A nanobody against a plasmid stabilization protein from Sphaerospermopsis

The site on this Sphaerospermopsis plasmid stabilization system protein posed a mixed chemical problem. A binder had to meet the backbone of a strand, cover hydrophobic side chains and accommodate the charges on the neighbouring helices, all at once. The structures and binding effects described here came from computation, and none was measured.

Target: MNIAWTPKSLRSFKRLIRKYPNLRPLIEQTLLQLAEDPFYPSLRTHKLKGELANVWSCSIDYNYRILFEFVENTEDQQEAILLLNLGTHDEVY

Starting nanobody: EVQLVESGGGLVQAGESLRLSCAASGSSSRMAGYGWYRQPPGKQREGVAAIYSGGITEYAESVKGRFAISKANAKNTVYLQMNSLRPEDTAVYYCKVDAIFSDYWGQGTQVTVSS

The two are predicted to dock like this:
């Protein structure tokens, strides 16, 4: 699947890697796994409930999460993963 | 490594339009976002417009409704349509590309708007 960015997710990514440079390779590996198989077991992907319906969460590591949704790319009508936010549980929820 | 080439700048009269282009070459990796920045004479560089791979655009308040950013993914090219130009839009305009692992900047193109 293709990875698509929002302003918020890109700003969060840049903030995290500036503050925590060692987090960059973990985020990169997580994004590659998410693009290949969003339900790969180590991602611990799950759908959020309530007002965040259609929002999914996966793990970068024990502290950090990626929030995303599945979207259809209008150019080729293929499914894509739209990144909504990255950060700790408290930062993204 | 990505190289960026801006074009389309020049001298125009107030109220006229210009279209800037920024062509990316070198790397074929997907870009997270594209941006236009400008540096007015004697001032610091400021953001003008951005487009993200998710399709969302952002604009500085001073250009909203006059400028439009767009991209052609097949050509790795981003455009800035600048309408209703004003003398205060005079600046060197820079393209920036946010590749996930690196940021790249162009050399800049001069836009001069006379009254």
């Amino acid at each position: 699947m293709n990875i698509a960015w929002t302003p918020k997710s890109l700003r969060s990514f840049k903030r995290l890697i500036r503050k925590y440079p060692n987090l960059r390779p973990l985020i990169e590996q997580t994004l590659l796994q998410l693009a290949e198989d969003p339900f790969y077991p180590s991602l611990r992907t799950h759908k959020l409930k309530g007002e965040l319906a259609n929002v999914w969460s996966c793990s970068i590591d024990y502290n950090y999460r990626i929030l995303f949704e599945f979207v259809e790319n209008t150019e080729d009508q293929q499914e894509a993963i739209l990144l909504l936010n990255l950060g700790t549980h408290d930062e993204v929820y | 490594e990505v190289q960026l080439v801006e074009s389309g700048g020049g001298l125009v009269q107030a109220g006229e339009s210009l279209r800037l282009s920024c062509a990316a070459s070198g790397s074929s990796s997907r870009m997270a976002g594209y941006g236009w920045y400008r540096q007015p004479p004697g001032k610091q560089r400021e953001g003008v417009a951005a487009i993200y791979s998710g399709g969302i655009t952002e604009y500085a308040e001073s250009v909203k409704g006059r400028f439009a950013i767009s991209k052609a993914n097949a050509k790795n090219t981003v455009y800035l349509q600048m309408n209703s130009l004003r003398p205060e839009d005079t600046a060197v305009y820079y393209c920036k590309v946010d590749a996930i692992f690196s940021d790249y900047w162009g050399q800049g193109t001069q836009v001069t708007v006379s009254s």

Residues were numbered sequentially along each chain, without an antibody numbering scheme. In the starting model, the nanobody's CDR2 ran along the target's strand at W5 and covered target T6, P7 and L10. CDR1 touched target W5 and L10, while CDR3 reached target K14, R24 and E28. Every swap was made in the nanobody, and each variant was built from and compared with the incumbent, the best design up to that point.

1. G54T replaced a CDR2 glycine whose backbone hydrogen-bonded to the backbone of target W5. The variant was predicted to bind far more weakly, and the starting design stayed. No reliable complex emerged, but a branched side chain may have been hard to fit where two backbones came so close.

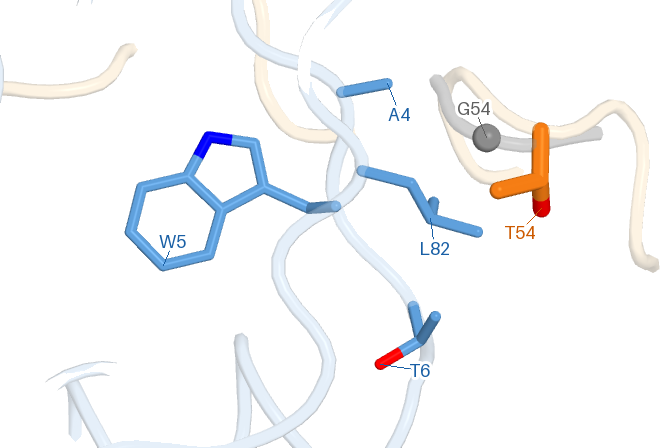
G54T near target A4, W5, T6 and L82, with the old side chain gray, the new one orange and target residues blue. The close-ups each come from a single predicted structure, whose polar contacts are dashed; the text follows the consensus of the predictions, so the two can differ.

2. G54N put an amide side chain on the same backbone partner of target W5. Predicted affinity fell steeply. The binding geometry was uncertain, though asparagine, which branches farther out than threonine, may also have been too bulky.

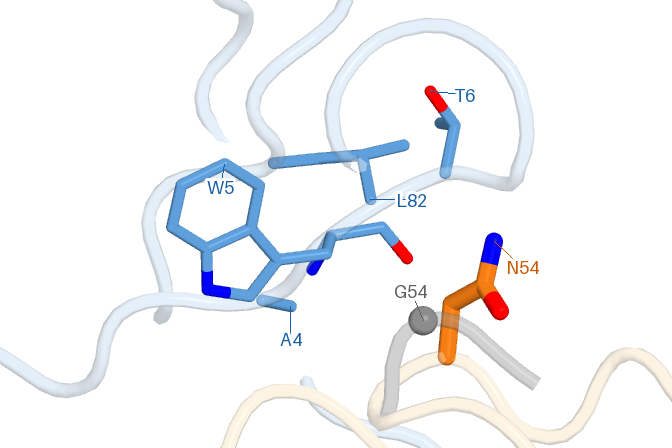
G54N beside target A4, W5, T6 and L82.

3. G54F was combined with I100N and F101Y in CDR3. G54 had paired with target W5, I100 had packed on W5, and F101 had lain against target E28; both CDR3 residues had backbone hydrogen bonds with target R24. This variant was far inferior by the score and had no dependable pose. Crowding at 54 or lost hydrophobic contact at 100 could have been responsible, but the swaps could not be separated.

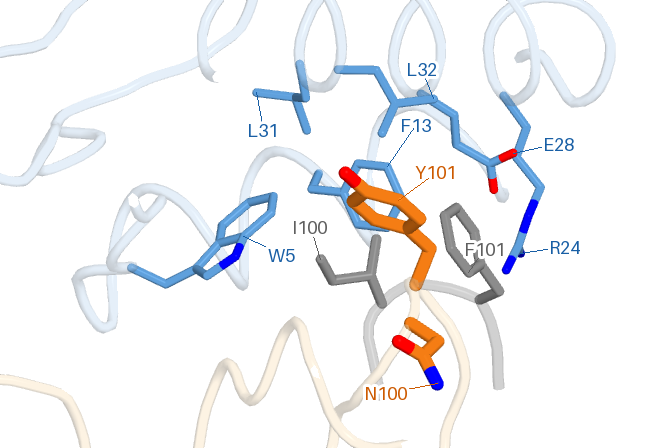
F101Y and I100N among target W5, F13, R24, E28 and L31.

4. A32S in CDR1 changed a residue that packed on target W5 and L10, while E58D in CDR2 shortened one that touched target P7 and formed a salt bridge with target R11. The result was expected to be a much weaker binder, and its placement was unresolved. A hydroxyl may have suited the hydrophobic patch poorly, or the shorter acid may have fallen short of the arginine.

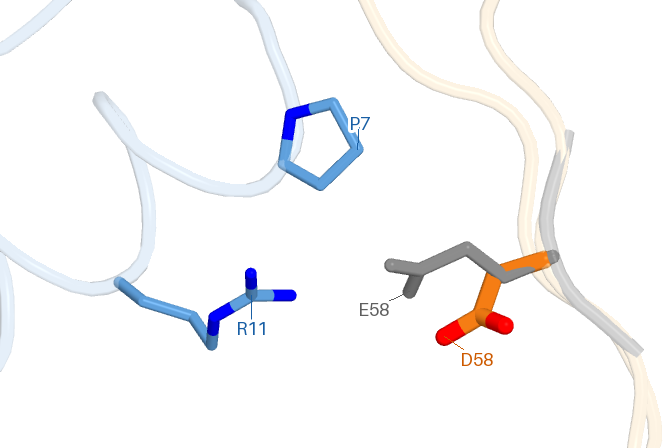
E58D with target P7 and R11, the variant laid onto the earlier design's pose.

5. G54I placed a branched hydrocarbon at the backbone contact with target W5. It was predicted to bind far more weakly, with no trustworthy pose. Polar and nonpolar replacements had now fared alike, which pointed to size or shape as the difficulty.

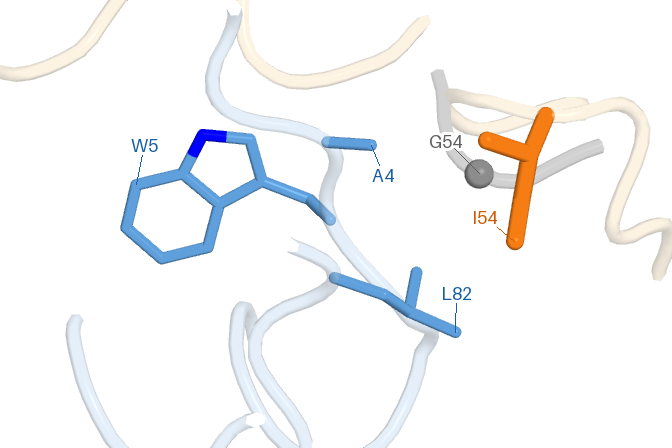
G54I overlaid on the earlier pose, near target A4, W5 and L82.

6. I56F in CDR2 enlarged a residue resting on target T6 and P7, and D98Y in CDR3 removed an acid that touched target L10 and K14 and formed a salt bridge with the lysine. Predicted affinity fell. F56 kept the old contacts and added target L82, whereas Y98 retained only L10. Losing the charge pair probably outweighed the extra packing, although neither swap was tested alone.

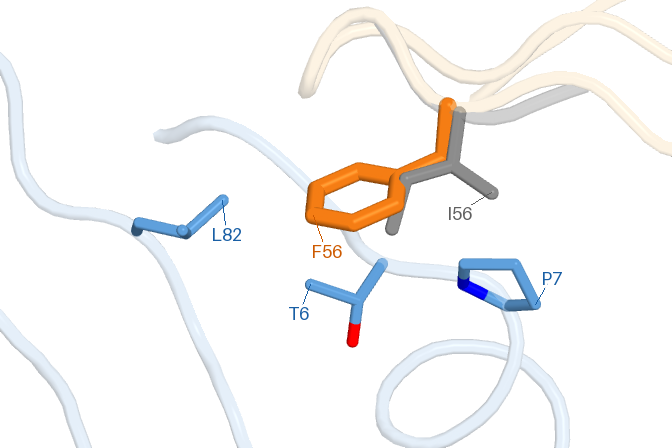
I56F beside target T6, P7 and L82.

7. S53T added a methyl group to a CDR2 serine that hydrogen-bonded to the backbone of target W5. The variant was superior by the score and became the incumbent. T53 made the same bond, so the contacts did not explain the gain. Threonine's preference for extended backbone conformations may have steadied this stretch.

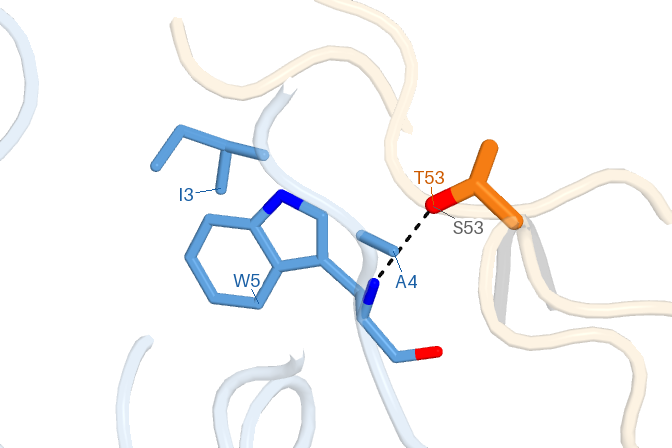
S53T alongside target I3, A4 and W5.

8. A32S, Y52R and G54F were made together. A32 had touched target W5 and L10, Y52 in CDR2 had covered target T6, P7 and L10, and G54 had paired with the W5 backbone. Predicted affinity dropped sharply, and no convincing complex was found. Arginine brought positive charge toward a helix already carrying target R11 and K14, but either of the other swaps could also have done the damage.

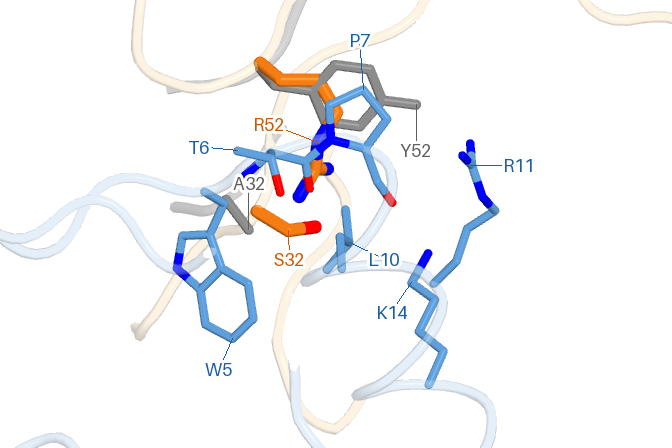
Y52R and A32S laid onto the earlier pose, with target W5, T6, P7, L10, R11 and K14.

9. Y52S removed the ring over target T6, P7 and L10. With it came two CDR3 swaps: F101L, at a residue contacting target R24 and E28, and D103S, at an acid that only grazed target K14 in the incumbent. The variant was expected to be a far weaker binder and could not be placed with confidence. Stripping away two aromatic rings and a charge probably left too little complementary surface.

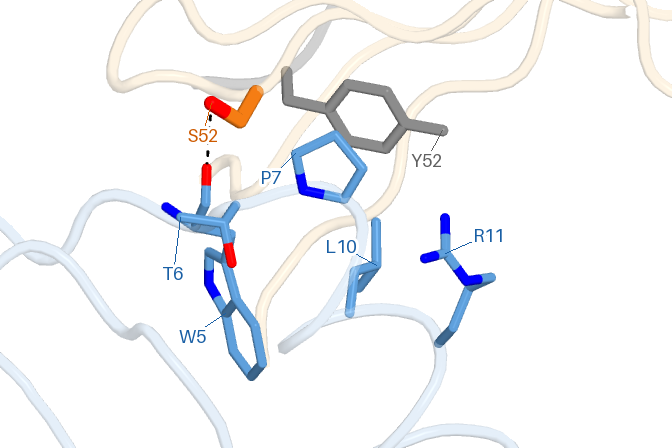
Y52S facing target W5, T6, P7, L10 and R11.

10. A99S altered a CDR3 residue with no lasting target contact, and F101Y added a hydroxyl to the ring lying on target E28. This variant was predicted to bind more tightly, and both swaps were carried forward. S99 still made no steady contact, and Y101 kept the E28 packing and the backbone bond with target R24. The cause was unclear, though a phenol might suit a neighbouring glutamate better than a bare ring.

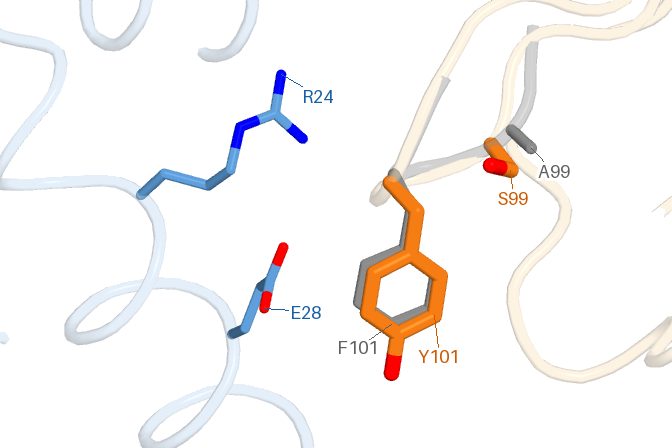
F101Y and A99S near target R24 and E28.

11. T53K replaced the hydroxyl bonded to the backbone of target W5, while S102G trimmed a CDR3 residue that had no consistent target contact. The pair was far inferior by the score, with no reliable pose. A long, charged lysine probably could not reproduce the short-range bond made by serine or threonine, although it was not tested by itself.

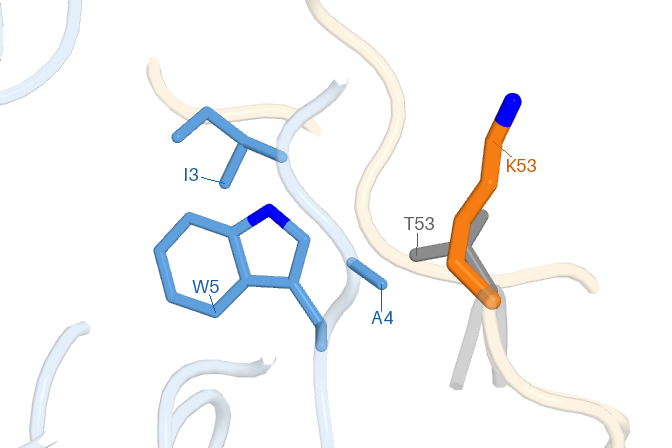
T53K superimposed on the earlier pose, beside target I3, A4 and W5.

12. Y52M exchanged the ring on target T6, P7 and L10 for a flexible chain. I100K put a charge on a residue that now packed on target W5 and F13 and bonded through its backbone to target R24. Predicted affinity fell a long way, and the geometry was left uncertain. Burying lysine among aromatic rings could have been costly, as could losing the flat surface at 52.

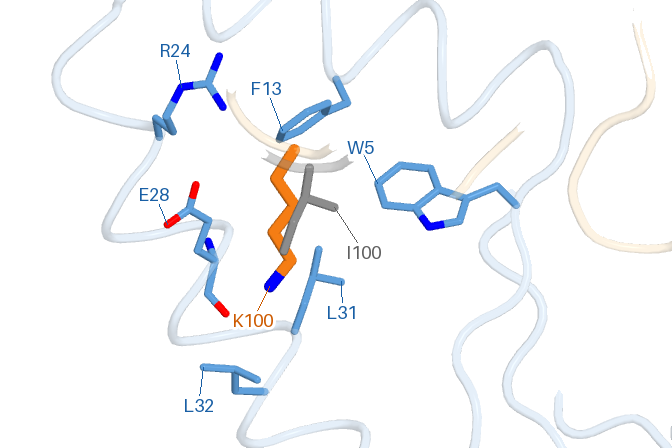
I100K laid onto the earlier pose, among target W5, F13, R24, E28 and L31.

13. Y52F removed only the hydroxyl from the residue covering target T6, P7 and L10. Predicted affinity was essentially unchanged, and the incumbent kept its tyrosine. F52 touched the same target residues, suggesting that the ring did the work.

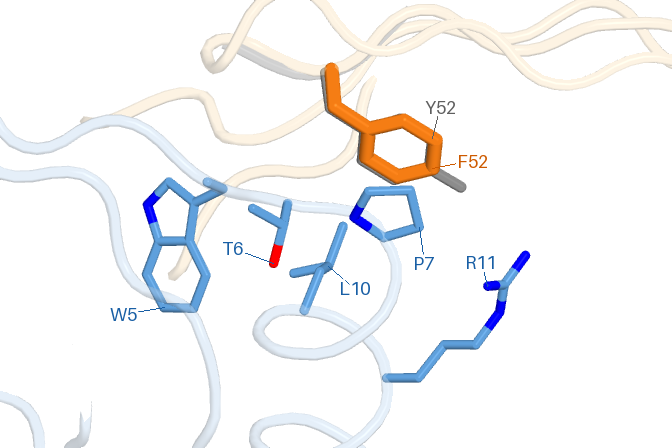
Y52F against target W5, T6, P7, L10 and R11.

14. M31F changed a CDR1 residue that brushed target W5, G54S changed the backbone partner of W5, and S102G changed a residue without steady target contact. The variant was expected to be a stronger binder and became the incumbent with all three swaps. S54 preserved the backbone pairing, added another hydrogen bond to the W5 backbone and packed on target T6. F31 only brushed W5, G102 lightly touched target R24, and nanobody Y101 lost its backbone bond with R24. Serine was plausibly small enough to fit where larger residues had not, but its share of the gain was not isolated.

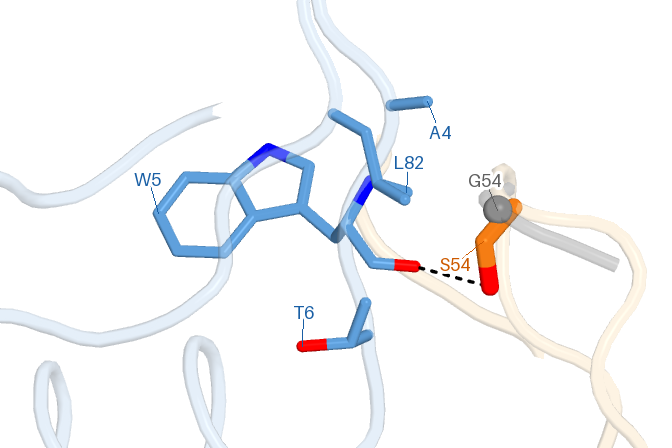
G54S next to target A4, W5, T6 and L82.

15. I56A shortened the side chain resting on target T6 and P7. The variant was about level by the score, so isoleucine stayed. A56 kept only P7, and nanobody I100 lost its packing on target F13 and E28. Those contacts apparently contributed little here, or their loss was offset in some unseen way.

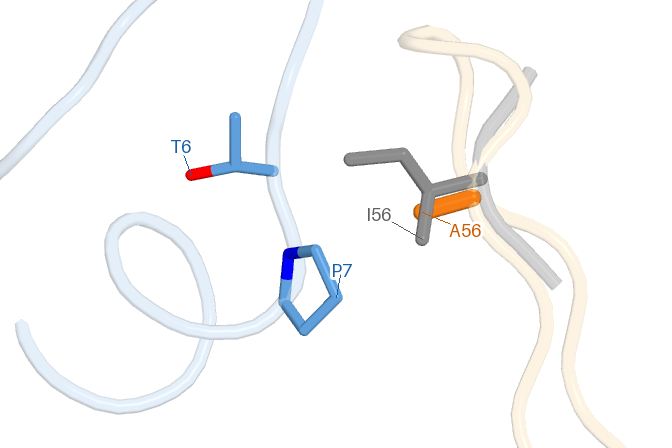
I56A beside target T6 and P7.

16. I100P replaced the residue that packed on target W5, F13 and E28 and made a backbone bond with target R24. It was predicted to bind more weakly and was not kept. P100 retained all of these except E28. Since that contact had also vanished in variant 15 without clear cost, proline's constraint on the loop or its shorter reach was a likelier cause.

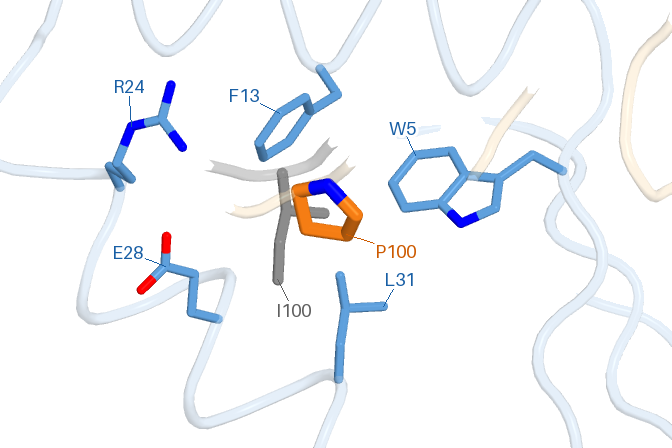
I100P among target W5, F13, R24, E28 and L31.

17. S54N, I56R and I100L were combined. S54 had bonded to target W5 and touched T6, I56 had covered target T6 and P7, and I100 had contacted target W5, F13, R24 and E28. The variant was far inferior by the score and yielded no credible pose. Asparagine at 54 had been damaging alone in variant 2, making it a reasonable suspect, though the other swaps may have contributed.

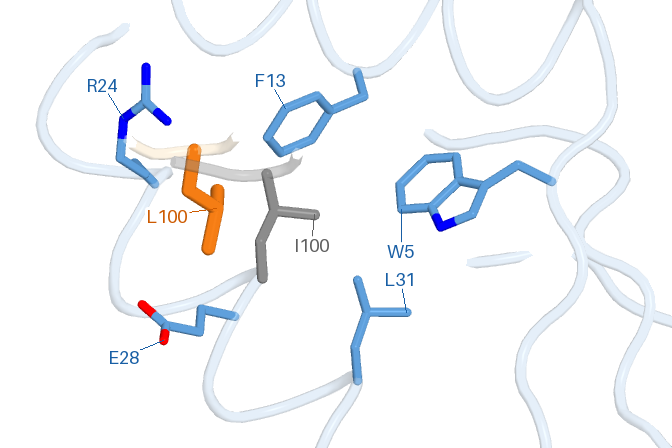
I100L overlaid on the earlier pose, with target W5, F13, R24, E28 and L31.

The best design overall was variant 14, carrying M31F, S53T, G54S, A99S, F101Y and S102G. It was predicted to bind far more tightly than the starting nanobody, and its interface was modelled with confidence, including a hydrogen bond from nanobody Y101 to target E28.

Final nanobody: EVQLVESGGGLVQAGESLRLSCAASGSSSRFAGYGWYRQPPGKQREGVAAIYTSGITEYAESVKGRFAISKANAKNTVYLQMNSLRPEDTAVYYCKVDSIYGDYWGQGTQVTVSS

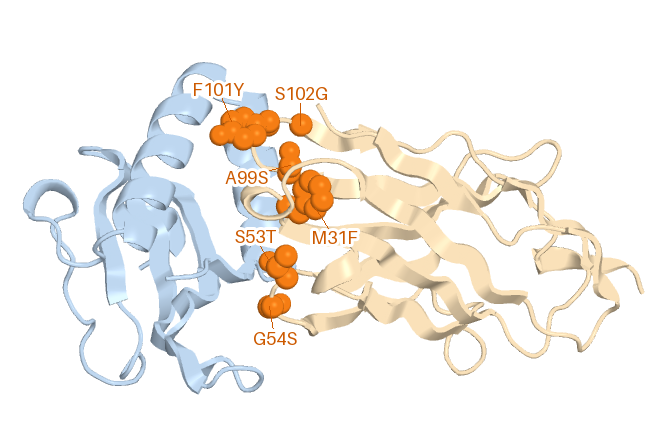
The whole final complex, with the target pale blue, the nanobody pale orange and side chains that differ from the start as orange spheres.

The predictions favored a binder that met the backbone of target W5 with small side chains: threonine at nanobody position 53 and serine, or at least nothing larger, at 54. They also favored hydrophobic cover nearby, with tyrosine or phenylalanine at 52 over target T6, P7 and L10, and isoleucine at 100 against target W5 and F13. Position 56 accepted alanine as readily as isoleucine. The best model also had A32 against target W5 and L10, Y101 at target E28, and acids facing the basic helix, with E58 paired to target R11 and D98 and D103 to target K14.

The clearest things to avoid were threonine, asparagine or isoleucine at 54 and proline at 100. With less certainty, because these swaps came in combinations, the predictions also disfavored losing the ring at 52, putting lysine at 53 or 100, and shortening or removing the acids that faced the target's positive charges.